# Mutational analysis of a minibinder against a DUF433 domain-containing protein

The starting design is a helical minibinder of 85 residues, modelled with its first two helices lying against a DUF433 domain-containing protein from Cyanobacteriota. Nothing here rests on measurement, as every structure and every effect on binding is predicted.

Target sequence: MREARIRNTRIPVWTLVAYRQQGAPDEELLANYPGLTAEDLSAAWHYYEQNPEQIDREIAQDDLV

Starting design: SERELRRAKERARKLVRTILRDMKELGPTPTAVANAAKRLALIFRGVAEDPVRVVIEILEEFAERADPETRRDIELLISAVERLQ

Co-folded model of the target and the binder:
């Protein structure tokens, strides 16, 4: 996997963006992933701002295993 | 309308793929599964008469094509959706 991930976690940025686009607020995401911080979310949102086409592509991919 | 429902189903299927990958990669907590179930049902608020039933039907479609491990994850998500009622 060559997906960008939150530092010190295995959580891909595209996953957080996908949930956010479906309406999940930051506090819900923090509850879903123990150890994730508000600073991590801010970094994820900044990464998306700098790499929108990459993240949009990753969200659109068929990841069925 | 039928058009709105069709669009909502496309959004829901996309979200289901995200949830299933997340469960497989990270083994999400009961809290994460419950919140995922809520997000799926919310897609159909104001669009479907019975959001929970529509979500379960979509999840069953995924289960038909899934390997045994993924099917087990889908069953957990179905149970969480049923608890929304």
């Amino acid at each position: 996997m060559r997906e960008a991930r939150i530092r010190n976690t295995r959580i891909p940025v595209w996953t957080l963006v996908a949930y956010r686009q479906q309406g999940a607020p930051d506090e819900e995401l923090l509850a879903n992933y123990p150890g994730l911080t508000a600073e991590d979310l801010s970094a994820a949102w900044h990464y998306y701002e700098q790499n929108p086409e990459q993240i949009d592509r990753e969200i659109a991919q068929d990841d069925l295993v | 309308s039928e058009r709105e429902l069709r669009r909502a189903k496309e959004r829901a299927r996309k979200l289901v793929r995200t949830i299933l990958r997340d469960m497989k990669e990270l083994g999400p907590t009961p809290t994460a599964v419950a919140n995922a179930a809520k997000r799926l049902a919310l897609i159909f608020r104001g669009v479907a008469e019975d959001p929970v039933r529509v979500v379960i039907e979509i999840l069953e479609e995924f289960a038909e094509r899934a390997d045994p491990e993924t099917r087990r994850d889908i069953e957990l998500l179905i149970s969480a959706v049923e608890r929304l009622q």

On binder helix 1, R11 hydrogen-bonds to target Q22, L15 and I19 rest against target Y19, and T18 and R21 meet target W14. Binder D22 hydrogen-bonds to target Y19 and Y33, while binder L26 sits against target R10, I11 and Y33. On helix 2, N35 hydrogen-bonds to target N32, and binder K38 and R39 form salt bridges with target E28. All mutations are in the binder, and each mutant is built on and compared with the best design so far.

(1) Provided E25N is present, the binder's hold on the target is predicted to tighten greatly. The glutamate on helix 1 only grazes target M1, and the asparagine only grazes target R5, R10 and P12. Elsewhere, binder R21 gains a hydrogen bond to the backbone of target I59, while binder T18 and I19 lose their packing against target W14 and Y19, respectively. The benefit may come from a resettling of the helix, since the asparagine's own contacts explain little. E25N is carried forward.

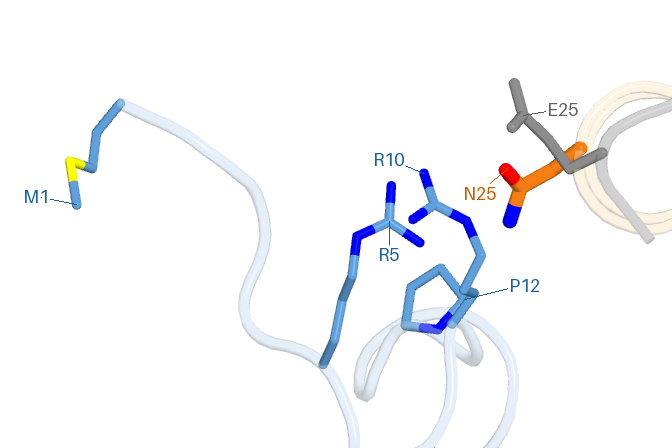
E25N beside target M1, R5, R10 and P12, with the old side chain gray, the new one orange and target residues blue. The close-ups each come from a single predicted structure, whose polar contacts are dashed; a bond that most other predictions lack is treated as absent in the text.

(2) R21T is computed to be affinity-reducing. The arginine on helix 1 lies against target W14 and Q61, hydrogen-bonds to the backbone of target E58, I59 and Q61, and forms a salt bridge with target D63. Threonine keeps only the W14 contact. New packing by binder T18 and I19 apparently cannot replace the polar network, and R21 stays.

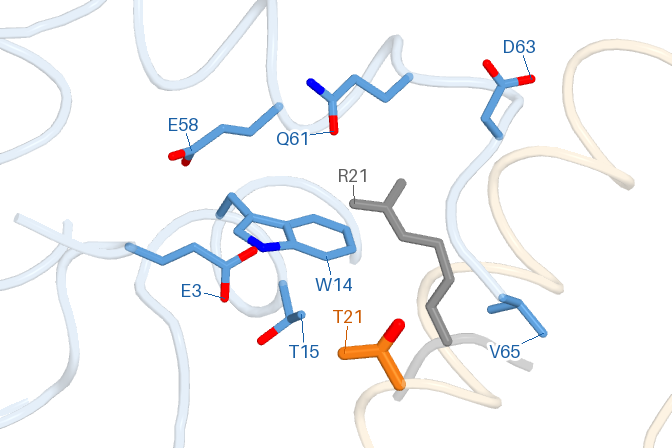
R21T with nearby target residues, including W14, E58, Q61 and D63.

(3) Predicted affinity following T18S turns out far lower. The threonine on helix 1 rests against target Y19, whereas the mutant cannot be placed reliably on the target. Serine keeps the hydroxyl but lacks the methyl group, which suggests that this small nonpolar surface matters.

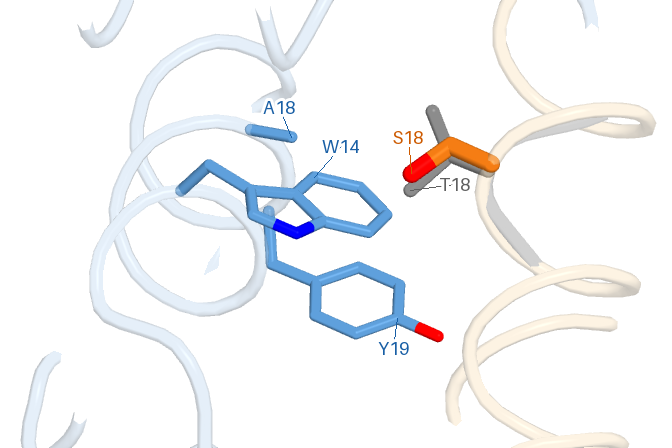
T18S overlaid on the earlier design's pose, near target W14, A18 and Y19.

(4) R39G leaves the modelled hold much looser than that of the best design so far. From helix 2, the arginine lies along target G23 and A24, hydrogen-bonds to the G23 backbone and pairs with target E28. No dependable binding mode emerges with glycine, which removes the side chain and may also destabilize the helix.

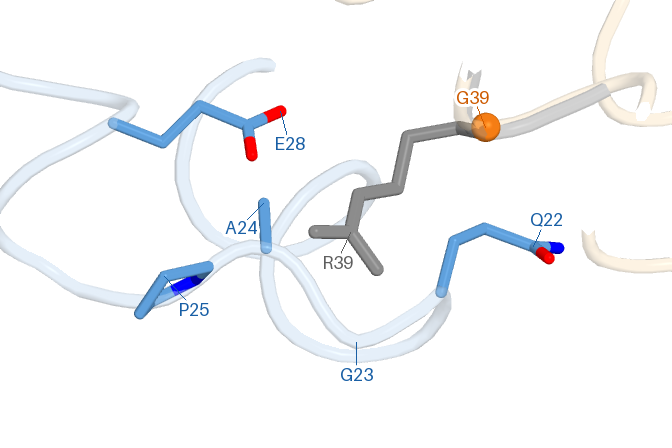
R39G overlaid on the earlier design's pose, near target G23, A24 and E28.

(5) With T18L+T31L+N35Y+R39I, the binder is expected to hold the target far less firmly. The original residues touch target Y19, A31, N32 and E28, among others, and the mutant's position is uncertain. Trading hydrogen bonds and a salt bridge for hydrophobic bulk probably suits this surface poorly, though no single mutation can be blamed.

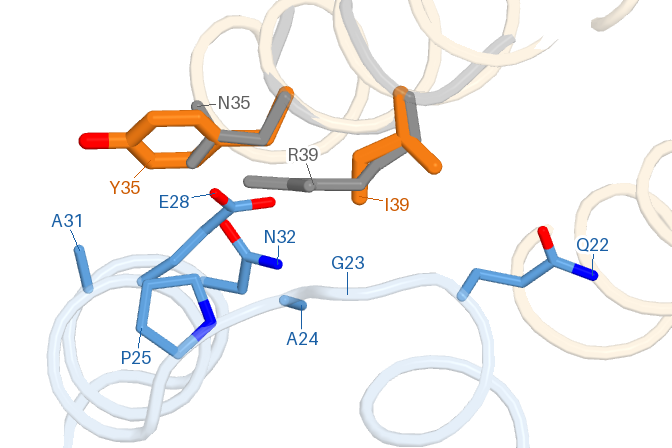
R39I and N35Y overlaid on the earlier design's pose, near target G23, E28, A31 and N32.

(6) Provided R21Q is present, the hold is predicted to loosen sharply. Like threonine, glutamine keeps contact with target W14 but loses the backbone hydrogen bonds and the salt bridge to target D63. Polarity alone thus seems insufficient without arginine's reach and charge. This mutant also lacks the extra packing seen with R21T, which may explain its larger loss.

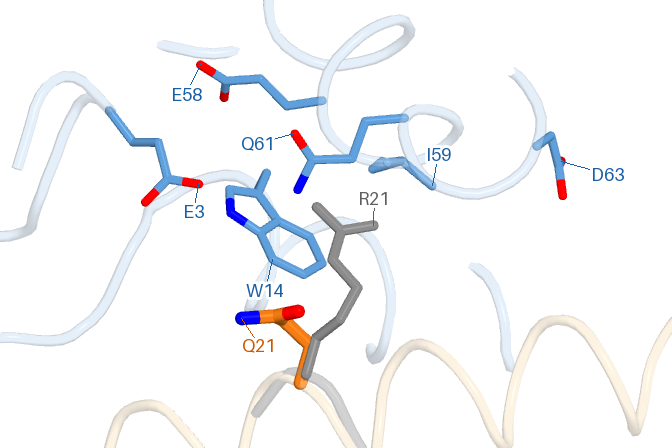
R21Q with nearby target residues, including W14, E58, I59, Q61 and D63.

(7) R39H is computed to be strongly affinity-reducing, and no well-defined complex results. Histidine is shorter than arginine and mostly neutral, so it is unlikely to span target E28 and the backbone of target G23. Since a large side chain also fares badly, the flexibility of glycine is probably not the whole explanation for R39G.

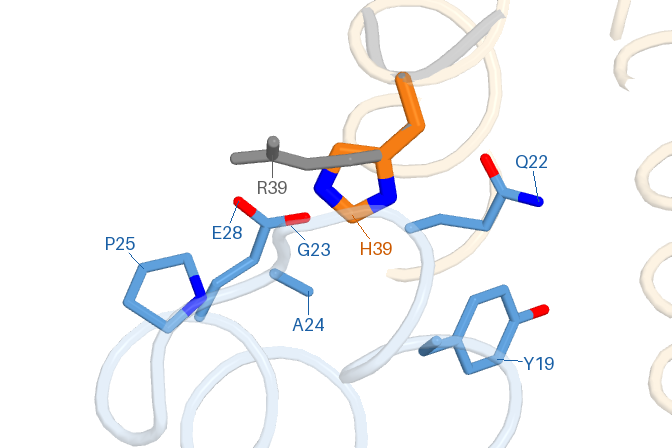
R39H overlaid on the earlier design's pose, near target Y19, G23, A24 and E28.

(8) Predicted affinity following L26D+R39H turns out far lower, with no reliable placement. Aspartate puts a charge where leucine lay against target R10, I11 and Y33. However, R39H is very damaging by itself, so the effect of L26D cannot be separated.

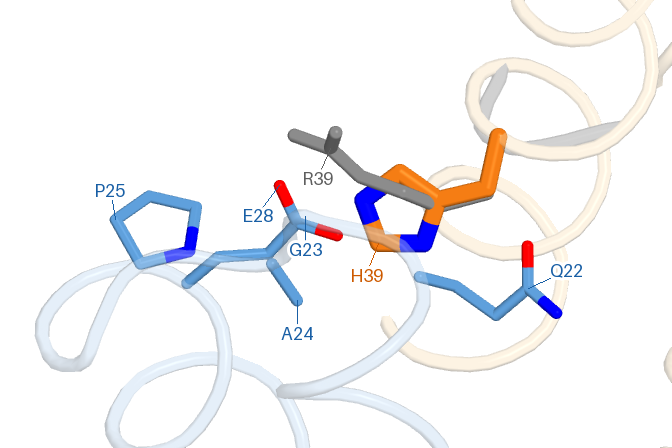
R39H from the double mutant, overlaid on the earlier design's pose near target G23, A24 and E28.

(9) T18A+L20A+N35L+K38R leaves the modelled hold much looser and the binding mode unresolved. The alanines shorten side chains that met target Y19 and L64, and leucine cannot reproduce the hydrogen bond from binder N35 to target N32. K38R conserves the charge of a residue that by now only brushes target E28. Any of these changes may contribute.

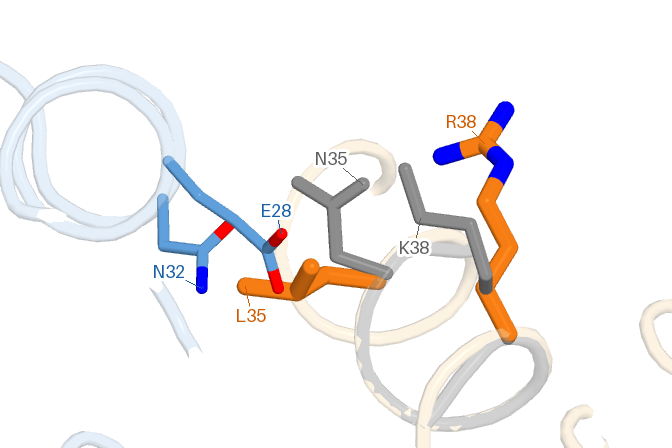
N35L and K38R overlaid on the earlier design's pose, near target E28 and N32.

(10) With T31V+K38W, the binder is expected to hold the target more firmly. On helix 2, valine keeps threonine's contact with target A31, and its nonpolar surface plausibly suits that methyl group. The tryptophan finds no lasting partner, where lysine had brushed target E28. Binder R11 also gains hydrogen bonding with target Q22, and binder R39 gains packing against target E28. Both mutations are carried forward, their separate contributions unknown.

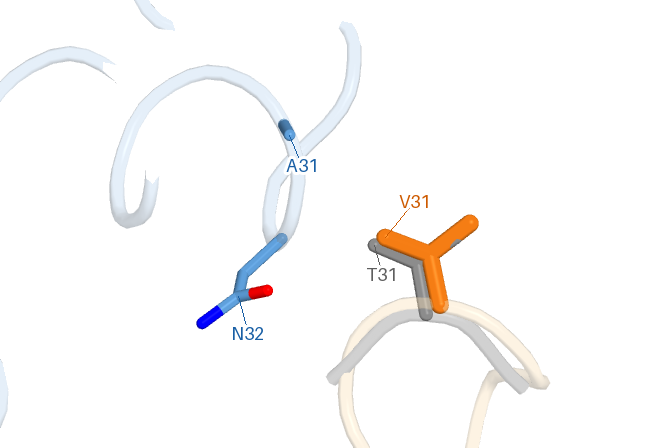
T31V beside target A31 and N32.

(11) Provided D73N is present, the hold is predicted to tighten. The position lies on helix 4, and neither residue makes sustained contact with the target. Binder R17 newly rests against target L64, but the contacts do not show how the mutation brings this about. An indirect effect of removing a negative charge is possible. D73N is carried forward.

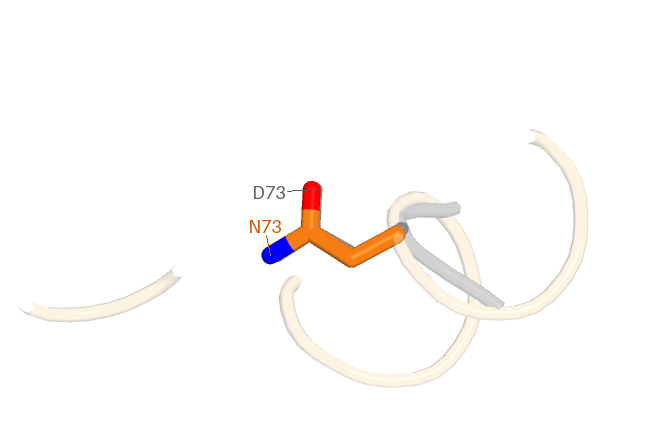
D73N, with no target residue close enough to be drawn.

(12) I19R+L26I+A32L+R39A is computed to be strongly affinity-reducing, and the mutant has no trustworthy orientation. It introduces a charge near target Y19, reshapes the side chain against target I11 and Y33, adds bulk at target N32 and removes the salt bridge to target E28. Judging from the earlier single mutants, losing binder R39 could be enough.

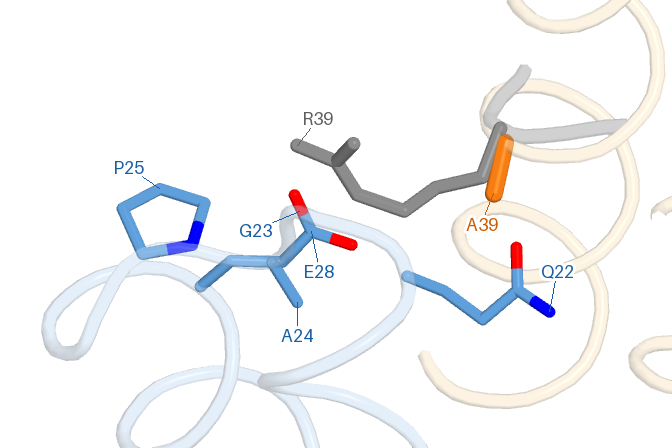
R39A overlaid on the earlier design's pose, near target G23, A24 and E28.

(13) Predicted affinity following M23F turns out far lower. The methionine on helix 1 has no persistent target contact and the mutant cannot be placed with confidence, so the contacts offer no explanation. The rigid ring may disturb the binder's own packing in this sequence.

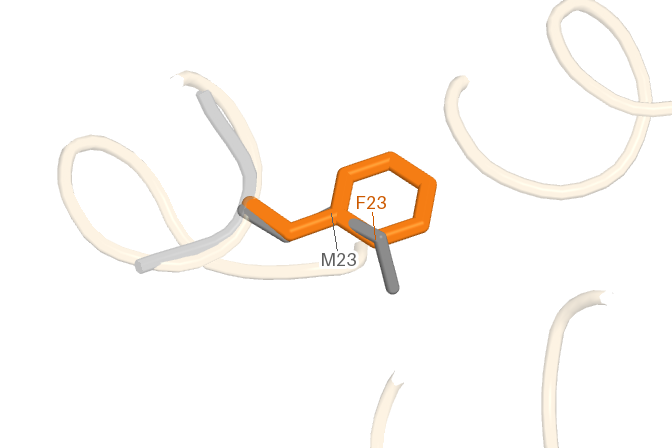
M23F overlaid on the earlier design's pose, with no target residue close enough to be drawn.

(14) K14Q+L26N leaves the modelled hold much looser and the complex ill defined. Binder K14 only skims target Q22, whereas binder L26 nestles against target R10, I11 and Y33. Loss of the leucine's nonpolar surface seems the likelier cause, although neither mutation is tested alone.

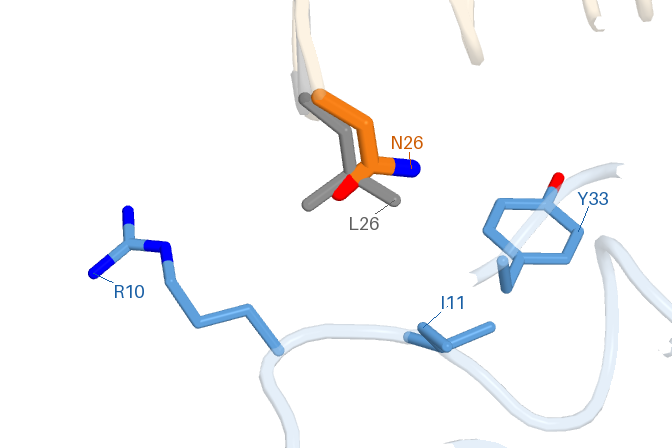
L26N overlaid on the earlier design's pose, near target R10, I11 and Y33.

(15) With R11Q+K14D+M23F+W38K, the binder is expected to hold the target more firmly. Binder Q11 still hydrogen-bonds to target Q22, though no longer to its backbone, and binder D14 skims that residue as lysine did. Binder F23 lightly touches target Y19, and the restored K38 has no lasting partner. These modest changes do not account for the gain. M23F, harmful alone, is accommodated here, so its effect appears to depend on the accompanying residues. All four mutations are carried forward.

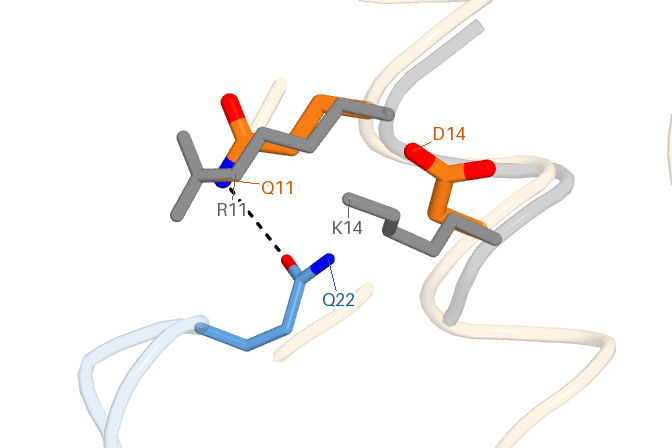
R11Q and K14D beside target Q22.

(16) Provided Q11V+F23Y+A32Q+R39N is present, the hold is predicted to loosen greatly, and no dependable arrangement is found. Valine cannot offer target Q22 a side-chain hydrogen bond, tyrosine and glutamine add polar bulk near target Y19 and N32, and asparagine lacks the charge to pair with target E28. The result agrees with every other replacement of binder R39, without isolating it.

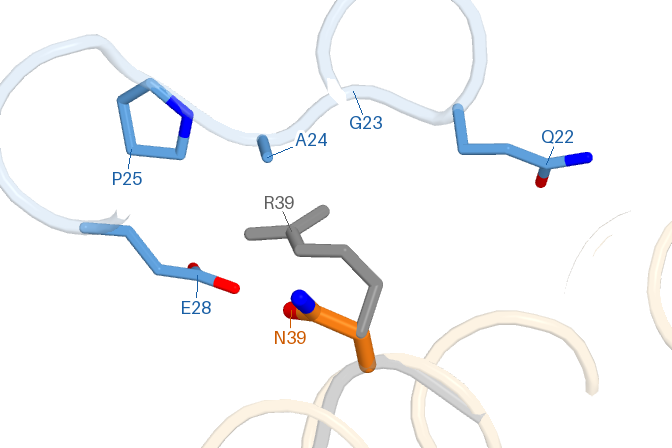
R39N overlaid on the earlier design's pose, near target G23, A24 and E28.

The best design overall is mutant 15, which differs from the start by R11Q+K14D+M23F+E25N+T31V+D73N. It is predicted to bind far better than the starting design, and its interface is modelled with confidence.

Final design: SERELRRAKEQARDLVRTILRDFKNLGPTPVAVANAAKRLALIFRGVAEDPVRVVIEILEEFAERADPETRRNIELLISAVERLQ

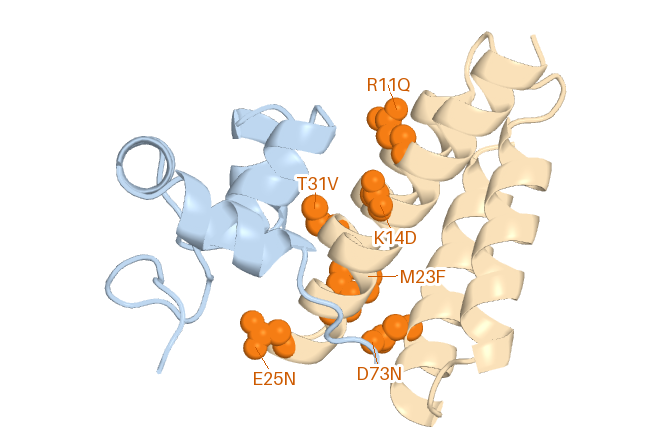
The final complex, with the target pale blue, the binder pale orange and side chains that differ from the start as orange spheres.

Against this target, the predictions favor arginines at binder positions 21 and 39, each joining an acidic target residue (D63 and E28, respectively) to nearby target backbone. They also favor threonine over serine at position 18, against target A18 and Y19. Leucine at 26, against target R10, I11 and Y33, and asparagine at 35, bonded to target N32, are supported only by combined mutants. Binder L15 and D22 engage target Y19 in both the starting and final designs but are never varied.

The predicted gains leave these central residues intact and come from asparagines at binder positions 25 and 73, and from combinations that include valine at 31 and a hydrogen-bonding glutamine at 11. The predictions argue against shortening or neutralizing either arginine, trimming T18 or introducing F23 on its own, and, less certainly, against making position 26 polar or replacing the polar contacts of helix 2 with hydrophobic ones.